The target is an extracellular endo-alpha-(1->5)-L-arabinanase C-terminal domain-containing protein from Luteitalea, possibly a single domain of it.

Target sequence: MRQKLSMIAAVLAFAVASLHAADVTGKWTAQVAGRDGQTREQTFTLKADGEKLTGTTSGMQGGADVEIKDGTVKGDDIAFTVVRSFQGQEVKILYKGKVSAGEIKFTSQREGGEPREFTAKRVTS

Starting design, a 63-residue minibinder: SKALQKAKDDTLEDIMDLEGRLRMAMKELAALGGKSEAIKARIRDIQAKLQVLYTRMKNLPAQ

Predicted complex (target, then binder):
């Protein structure tokens, strides 16, 4: 049997996987500082499909998670929008992230507001 | 107006902050089988604060 052929195929498969976008698919949790400086938990469930990013983030009032919109993956960079609605009021929040080593370094910004930075960690269990 | 939009944005952001804290407290309580009076008290406090903010949001376009 030719084990050399098996090793070549394994190396090529590994090299191809190394050239693709960072693996952002999965569940992520972050501690996000609010306007009063105290942190809160925010979770993200993300799925990459090529350059398209879909998923959800933590909902309000114990309700269903909110779908992200306009999600993209470009290399290690991701972006998406979350629109939050409550009692007829809406806020649009833009998220930009850099994926690395089981972390996503996020910036979030509501329209007309200051950007906020936080780090999400992959949920492994 | 700008002032109204800022009040709405700030109030919604404060709601998100407290909702995140509530979610964390509820997960802690569930992990203990629902048997922590300290965590139950914290949840009630957060819920009371949320009701104030919900009322504020409801009234924001009021003249």
């Amino acid at each position: 049997m030719r084990q050399k052929l098996s090793m070549i195929a394994a190396v090529l498969a590994f090299a191809v996987a190394s050239l693709h976008a960072a693996d952002v698919t999965g569940k992520w949790t972050a501690q996000v500082a609010g306007r009063d400086g105290q942190t809160r938990e925010q979770t993200f469930t993300l799925k990459a499909d090529g350059e398209k990013l879909t998923g959800t983030t933590s909902g309000m009032q114990g309700g269903a998670d909110v779908e992200i919109k306009d999600g993209t993956v470009k290399g290690d960079d991701i972006a998406f929008t979350v629109v939050r609605s409550f009692q007829g009021q809406e806020v649009k929040i833009l998220y930009k992230g850099k994926v690395s080593a089981g972390e996503i370094k996020f910036t979030s910004q509501r329209e007309g507001g200051e950007p906020r930075e936080f780090t999400a960690k992959r949920v492994t269990s | 107006s700008k002032a109204l939009q800022k009040a709405k944005d700030d109030t919604l952001e404060d709601i998100m902050d407290l909702e995140g804290r509530l979610r964390m407290a509820m997960k802690e309580l569930a992990a203990l089988g629902g048997k922590s009076e300290a965590i139950k008290a914290r949840i009630r406090d957060i819920q009371a604060k949320l009701q104030v903010l919900y009322t504020r949001m409801k009234n924001l376009p009021a003249q």

The target's site spans strands and loops. It offers positive charges at Arg35, Arg40, Arg84, Arg110 and Arg116, and nonpolar surface at Met60, Phe86, Val91 and Ile93. The starting binder makes most of its contacts through helix 1, while helix 2 lies near target Phe86, Gln87 and Gln89. All structures and effects on binding here are computed estimates, with no experimental test behind them.

Q: What happens with glutamate in place of Asp9 and asparagine in place of Asp10, on the binder's helix 1?

A: The mutant ranks about the same, so the starting design stays. Glu9 keeps the salt bridge to target Arg110. Neutral Asn10 gives up salt bridges to target Arg35 and Arg110, but still rests against the former and hydrogen-bonds to the latter, which may cushion the loss of charge.

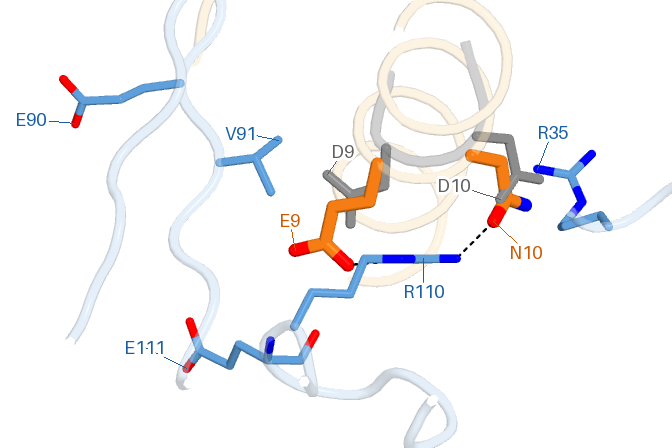
Glutamate in place of Asp9 and asparagine in place of Asp10 near target Arg35 and Arg110, with old side chains gray, new ones orange and target residues blue. Dashes in these pictures mark polar contacts in a single prediction; a bond that most other predictions lack is treated as absent in the text.

Q: What about tyrosine in place of Asp17 and threonine in place of Arg21, farther along that helix?

A: This mutant is predicted to bind worse and is dropped. Binder Asp17 and Arg21 form salt bridges with target Arg40 and Asp36, respectively. The mutant cannot be placed reliably, so blaming the loss of these charge pairs is only an inference.

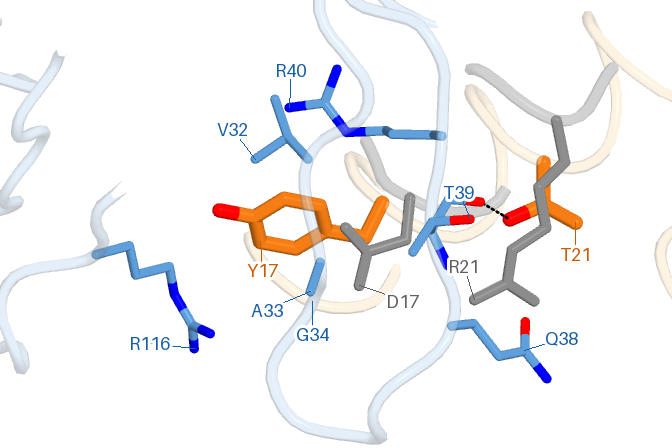
Tyrosine in place of Asp17 and threonine in place of Arg21, near target Gln38 and Arg40.

Q: How does the binder fare with phenylalanine in place of Met16 on helix 1 and alanine in place of Thr55 on helix 2?

A: The modelled interface improves, making this the best design so far. Met16 touches target Arg84 and Ile93, whereas Phe16 meets Arg84, Val91 and Arg110. An aromatic ring plausibly suits this mix of nonpolar and arginine side chains. Position 55 makes no lasting contact either way, but the whole binder shifts, with its Arg23 gaining a salt bridge to target Asp65, so the ring cannot take sole credit.

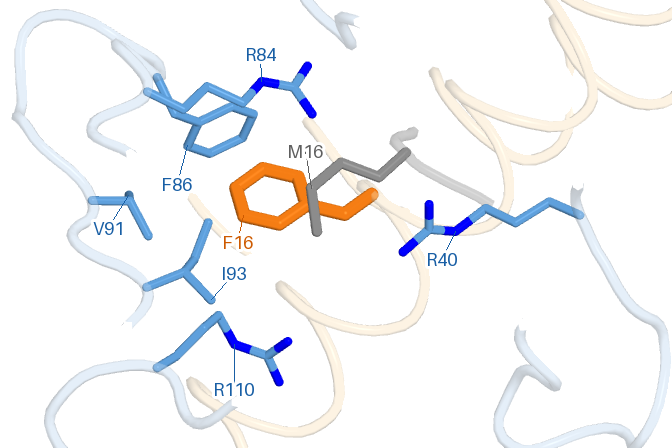
Phenylalanine in place of Met16, among target Arg84, Val91, Ile93 and Arg110.

Q: What follows from lysine in place of the binder's Phe16?

A: The modelled interaction gets far weaker, and Phe16 stays. No trustworthy binding arrangement emerges. Lysine probably costs the ring's packing while bringing a positive charge close to target Arg84 and Arg110.

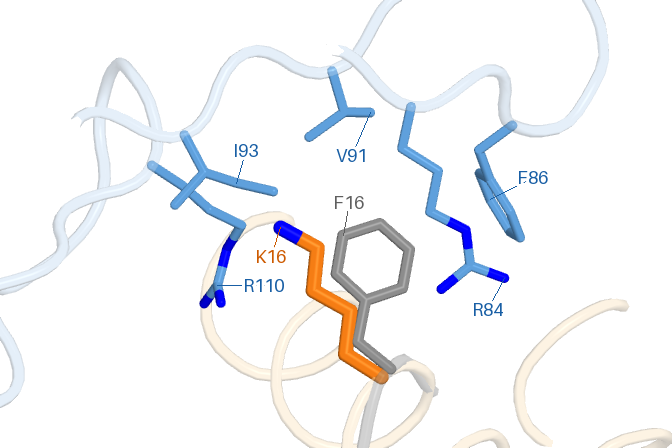
Lysine in place of Phe16, overlaid on the earlier pose beside target Arg84, Val91 and Arg110.

Q: Suppose helix 1 has methionine in place of Leu12 and glutamine in place of Glu13. What changes?

A: Predicted binding holds roughly level, and neither edit is kept. Like leucine, Met12 lies against target Phe86, Val91 and Arg110. Gln13 replaces salt bridges to target Arg110 and Arg116 with hydrogen bonds, so both positions retain their partners.

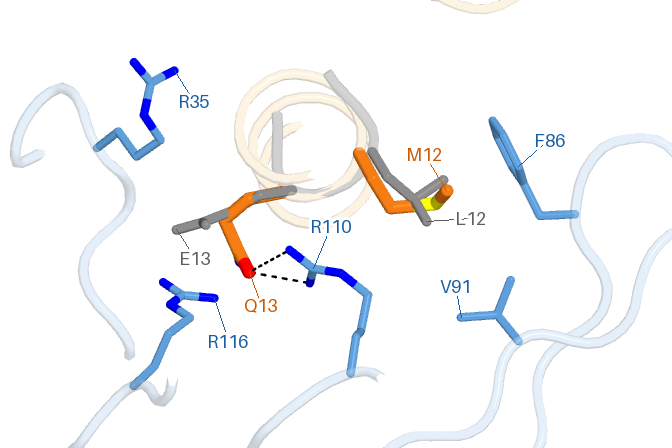
Methionine in place of Leu12 and glutamine in place of Glu13, with target Phe86, Arg110 and Arg116.

Q: What if glutamine in place of Glu13 comes with glutamine in place of Ala62, at the end of the binder's helix 2?

A: This pair ranks better, and both edits carry forward. Gln13 again hydrogen-bonds to target Arg110 and Arg116, while Gln62 adds a hydrogen bond to target Gln89 where alanine has no stable contact. The previous mutant suggests that Gln62 makes the difference, though it is never tested alone.

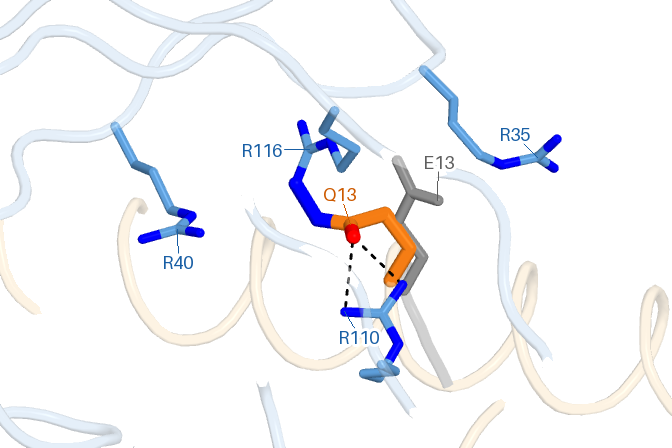
Glutamine in place of Glu13, beside target Arg35, Arg110 and Arg116.

Q: What does tyrosine in place of Gly20 do on helix 1?

A: The ranking hardly moves, so glycine remains. Gly20 only grazes target Arg40, whereas tyrosine leans on it and hydrogen-bonds to the backbone of target Glu41. Binder Asp17 meanwhile loses a salt bridge to target Arg116, which may offset the gain.

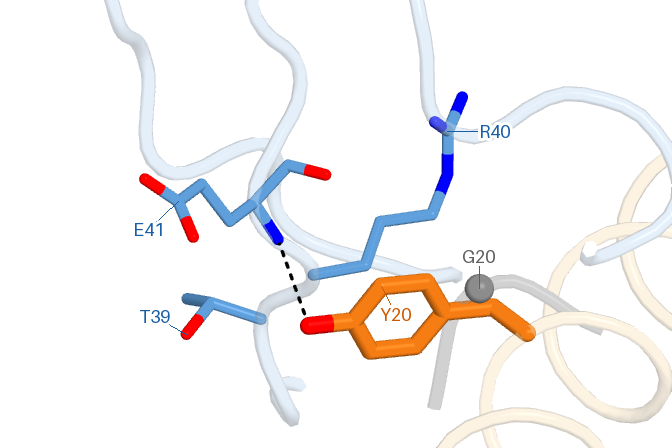
Tyrosine in place of Gly20, near target Arg40 and Glu41.

Q: And histidine in place of Gln5, near the start of the binder?

A: The modelled interaction is about as strong as before, and Gln5 stays. Glutamine brushes target Glu111 and Gly112, while histidine settles against Gly112 and hydrogen-bonds to its backbone. This extra loop contact brings no evident benefit.

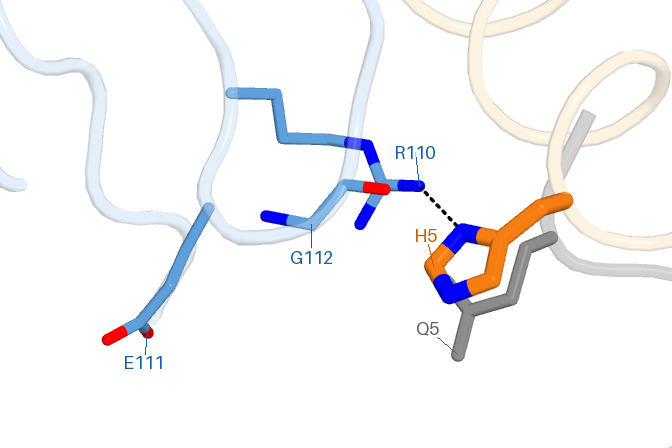
Histidine in place of Gln5, by target Glu111 and Gly112.

Q: What comes of arginine in place of Met26 on helix 1 and leucine in place of Pro61 on helix 2?

A: The mutant is predicted to bind far better and becomes the best design so far. Neither old residue engages the target consistently. Arg26 now hydrogen-bonds to the backbone of target Gln61 and Gly62, and binder Leu61 nestles against target Gln89 and Val91. Leucine adds nonpolar contact and may also steady the helix better than proline. Elsewhere, binder Gln5 gains hydrogen bonding to target Arg110 as binder Gln13 loses it. The two edits' shares cannot be separated.

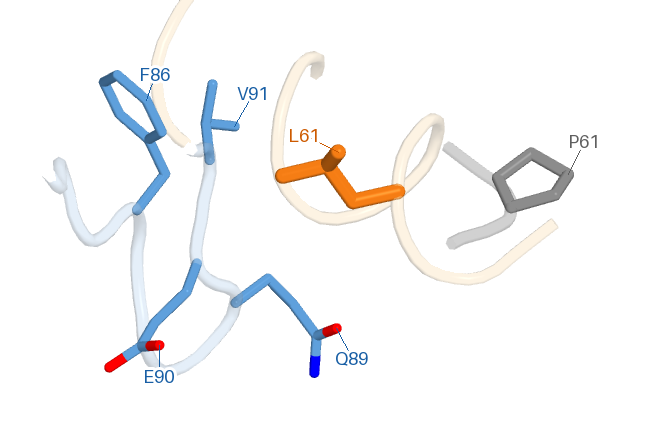
Leucine in place of Pro61 near target Gln89 and Val91, with the earlier binder overlaid on the mutant's pose.

Q: How do methionine in place of Lys58 and histidine in place of Gln62, both on helix 2, compare?

A: They rank about level with the best design so far and are not adopted. Met58 keeps lysine's contact with target Gln87 and adds Phe86, while His62 largely loses glutamine's contact with target Gln89. The gain and loss may cancel.

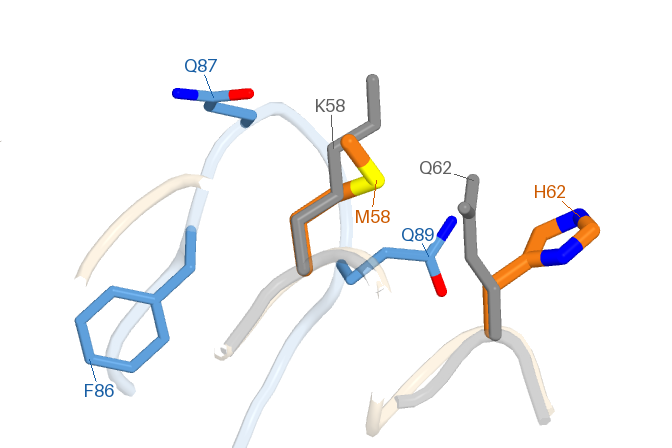
Methionine in place of Lys58 and histidine in place of Gln62, with target Phe86, Gln87 and Gln89.

Q: What is the effect of glutamine in place of Asp9 and alanine in place of Asp10 on helix 1?

A: The modelled interface deteriorates sharply, so both aspartates stay. Asp9 pairs with target Arg110 and hydrogen-bonds to the backbone of target Glu114, while Asp10 pairs with target Arg35. The mutant's placement is uncertain, but removing both acids probably leaves too little to attract these arginines. The first mutant, which ranks level, keeps one of them acidic.

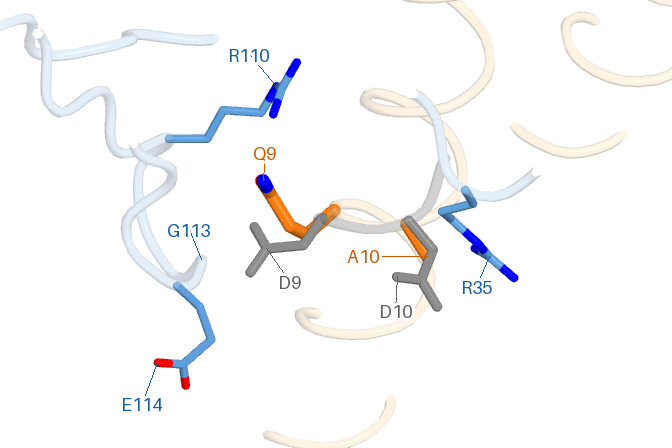
Glutamine in place of Asp9 and alanine in place of Asp10, near target Arg35, Arg110 and Glu114.

Q: What happens on helix 2 with histidine in place of Tyr54 and phenylalanine in place of Leu61?

A: The mutant ranks far worse and is discarded. Tyr54 spans target Met60, Gln61 and Phe86. The smaller histidine keeps only Phe86 of these, although its backbone hydrogen-bonds to target Gln87. Phe61 touches target Gln87 and Gln89 but misses Val91. Either loss of nonpolar packing could matter, as could the lost hydrogen bonds from binder Gln5 to target Arg110.

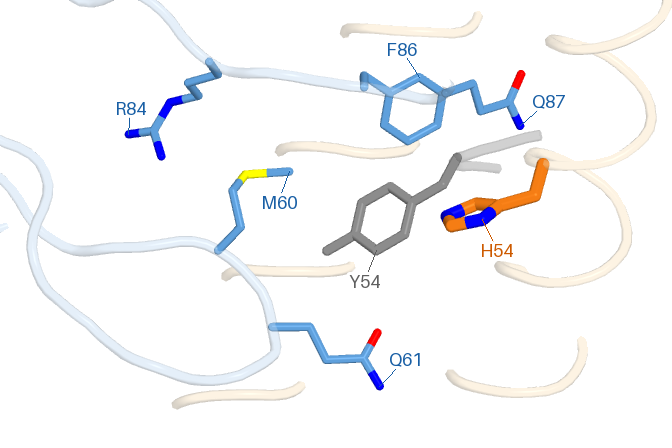
Histidine in place of Tyr54, beside target Met60, Gln61 and Phe86.

Q: How does the binder respond to tryptophan in place of Phe16 and isoleucine in place of Tyr54?

A: Predicted binding is much worse, and neither edit is kept. Phe16 at this stage contacts target Arg40, Arg84 and Ile93. Tryptophan leaves Arg40 and adds target Met60, Val91 and Arg110, but Ile54 abandons tyrosine's partners and only skims target Gln87. The binder also shifts. Lost packing at 54, extra bulk at 16, or both may be responsible.

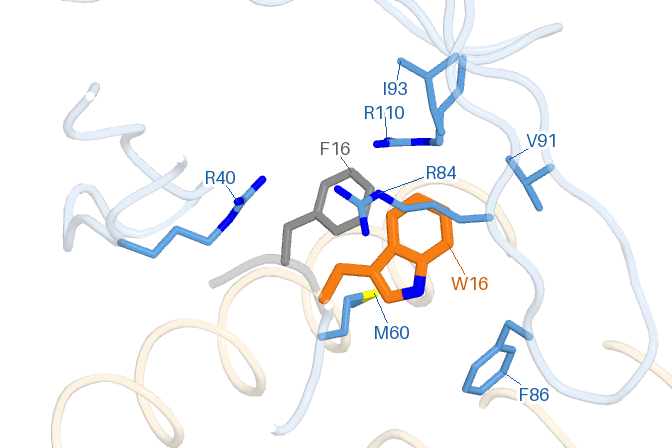
Tryptophan in place of Phe16, among target Met60, Arg84, Val91 and Ile93.

Q: What does tyrosine in place of Gly20 do in the binder that now carries Arg26 and Leu61?

A: The modelled interaction gets stronger, and Tyr20 is adopted. Its ring lies against target Arg40 and Glu41, which glycine scarcely reaches. That packing apparently outweighs a lost salt bridge between binder Lys27 and target Glu41. The same edit makes little difference earlier, so its value seems to depend on the rest of the binder.

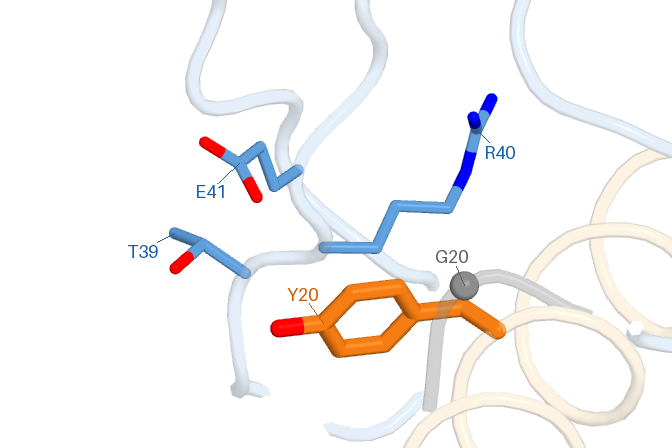
Tyrosine in place of Gly20, alongside target Thr39, Arg40 and Glu41.

Q: What about glutamine in place of Asp9 and leucine in place of Arg26, toward opposite ends of helix 1?

A: This mutant is predicted to bind far worse and is set aside. It has no dependable modelled position. Glutamine cannot reproduce Asp9's salt bridge to target Arg110, and leucine's side chain cannot hydrogen-bond to the backbone of target Gln61, so both ends of the helix may lose their hold.

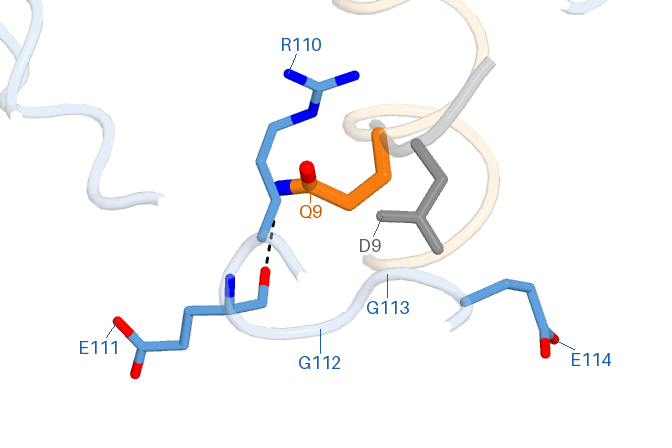
Glutamine in place of Asp9, near target Arg110 and Glu114.

Q: Where does asparagine in place of Gln51, on helix 2, rank?

A: It ranks about the same, leaving Gln51 in place. Glutamine is only marginally in touch with target Gln87, and the shorter asparagine makes no persistent contact. Some contacts rearrange elsewhere, but this position appears peripheral.

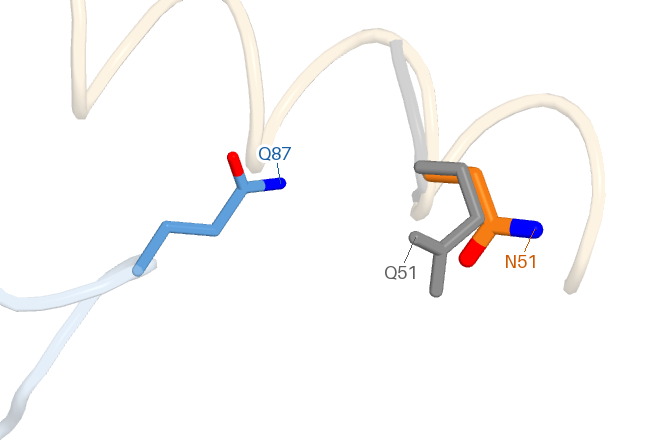
Asparagine in place of Gln51, near target Gln87.

Q: What results from methionine in place of Asp9 and glutamate in place of Asp17 on helix 1?

A: The modelled interaction becomes much weaker, and both edits are rejected. The mutant's contacts cannot be assigned with confidence. Methionine removes the charge facing target Arg110. Glutamate keeps its charge, but its extra length may disturb the bonds Asp17 makes to target Arg40 and the Arg35 backbone. Every mutant lacking an acid at binder position 9 ranks far worse, though each carries a second edit.

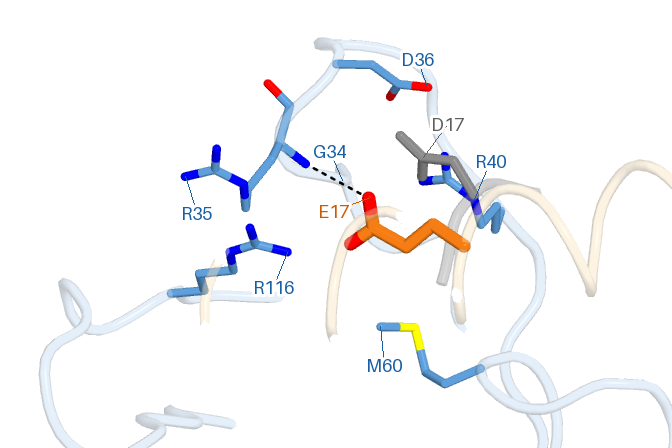
Glutamate in place of Asp17, beside target Arg35, Asp36 and Arg40.

Q: How does the binder do with histidine in place of Arg21 and phenylalanine in place of Leu61?

A: The modelled interface deteriorates greatly, so the best design so far stands. His21 touches target Gln38 but lacks arginine's salt bridge to target Asp36. Phe61 meets target Phe86 and Gln89 and again misses Val91, while binder Gln5 again loses its bonds to target Arg110. The repetition suggests the ring fits poorly at 61, without isolating it.

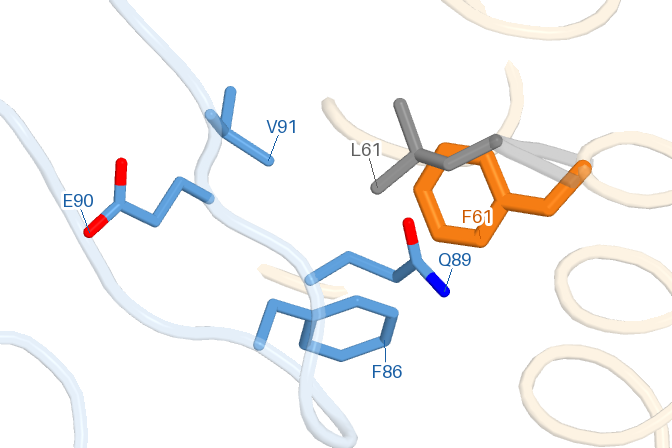
Phenylalanine in place of Leu61, with target Phe86, Gln89 and Val91.

Q: What happens with alanine in place of Arg23 on helix 1?

A: Predicted binding is essentially unchanged, and Arg23 is retained. In this design the arginine simply rests against target Gly62, as alanine also does, so its length and charge seem to add little.

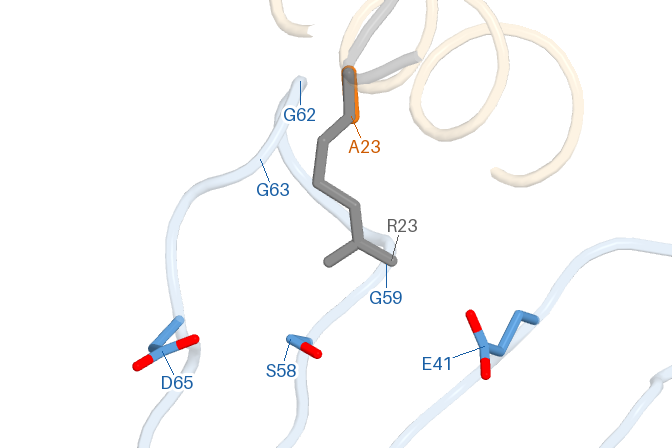
Alanine in place of Arg23, near target Ser58, Gly62 and Asp65.

The best design overall is the one that adds Tyr20 to Gln13, Phe16, Arg26, Ala55, Leu61 and Gln62. It is predicted to bind far better than the start, and its interface is modelled with confidence.

Final sequence: SKALQKAKDDTLQDIFDLEYRLRMARKELAALGGKSEAIKARIRDIQAKLQVLYARMKNLLQQ

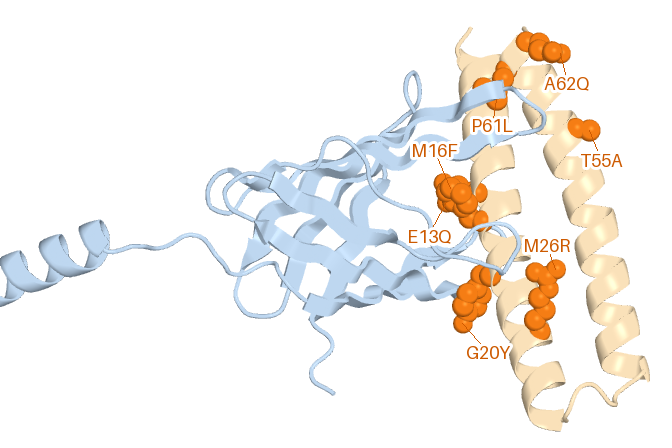
The final complex, with the target pale blue, the binder pale orange and side chains that differ from the start as orange spheres.

The predictions favor a binder whose first helix presents acids to the target's arginines: position 9 to Arg110, positions 10 and 14 to Arg35, and position 17 to Arg40. Neutral glutamine serves at 13. In the favored design, binder Arg21 pairs with target Asp36, and binder Arg26 reaches the loop backbone at target Gln61.

For packing, they favor phenylalanine at 16 near target Ile93, tyrosine at 54 over target Gln61 and Phe86, and leucine at 61 against target Val91, with glutamine at 62 beside target Gln89. Once these are present, tyrosine at 20 helps against target Arg40 and Glu41. Binder positions 23 and 51 appear to tolerate smaller side chains.

The clearest thing to avoid is lysine at 16. Paired edits also argue, less directly, against removing the acid at 9, replacing Arg21 or Tyr54, and putting phenylalanine at 61.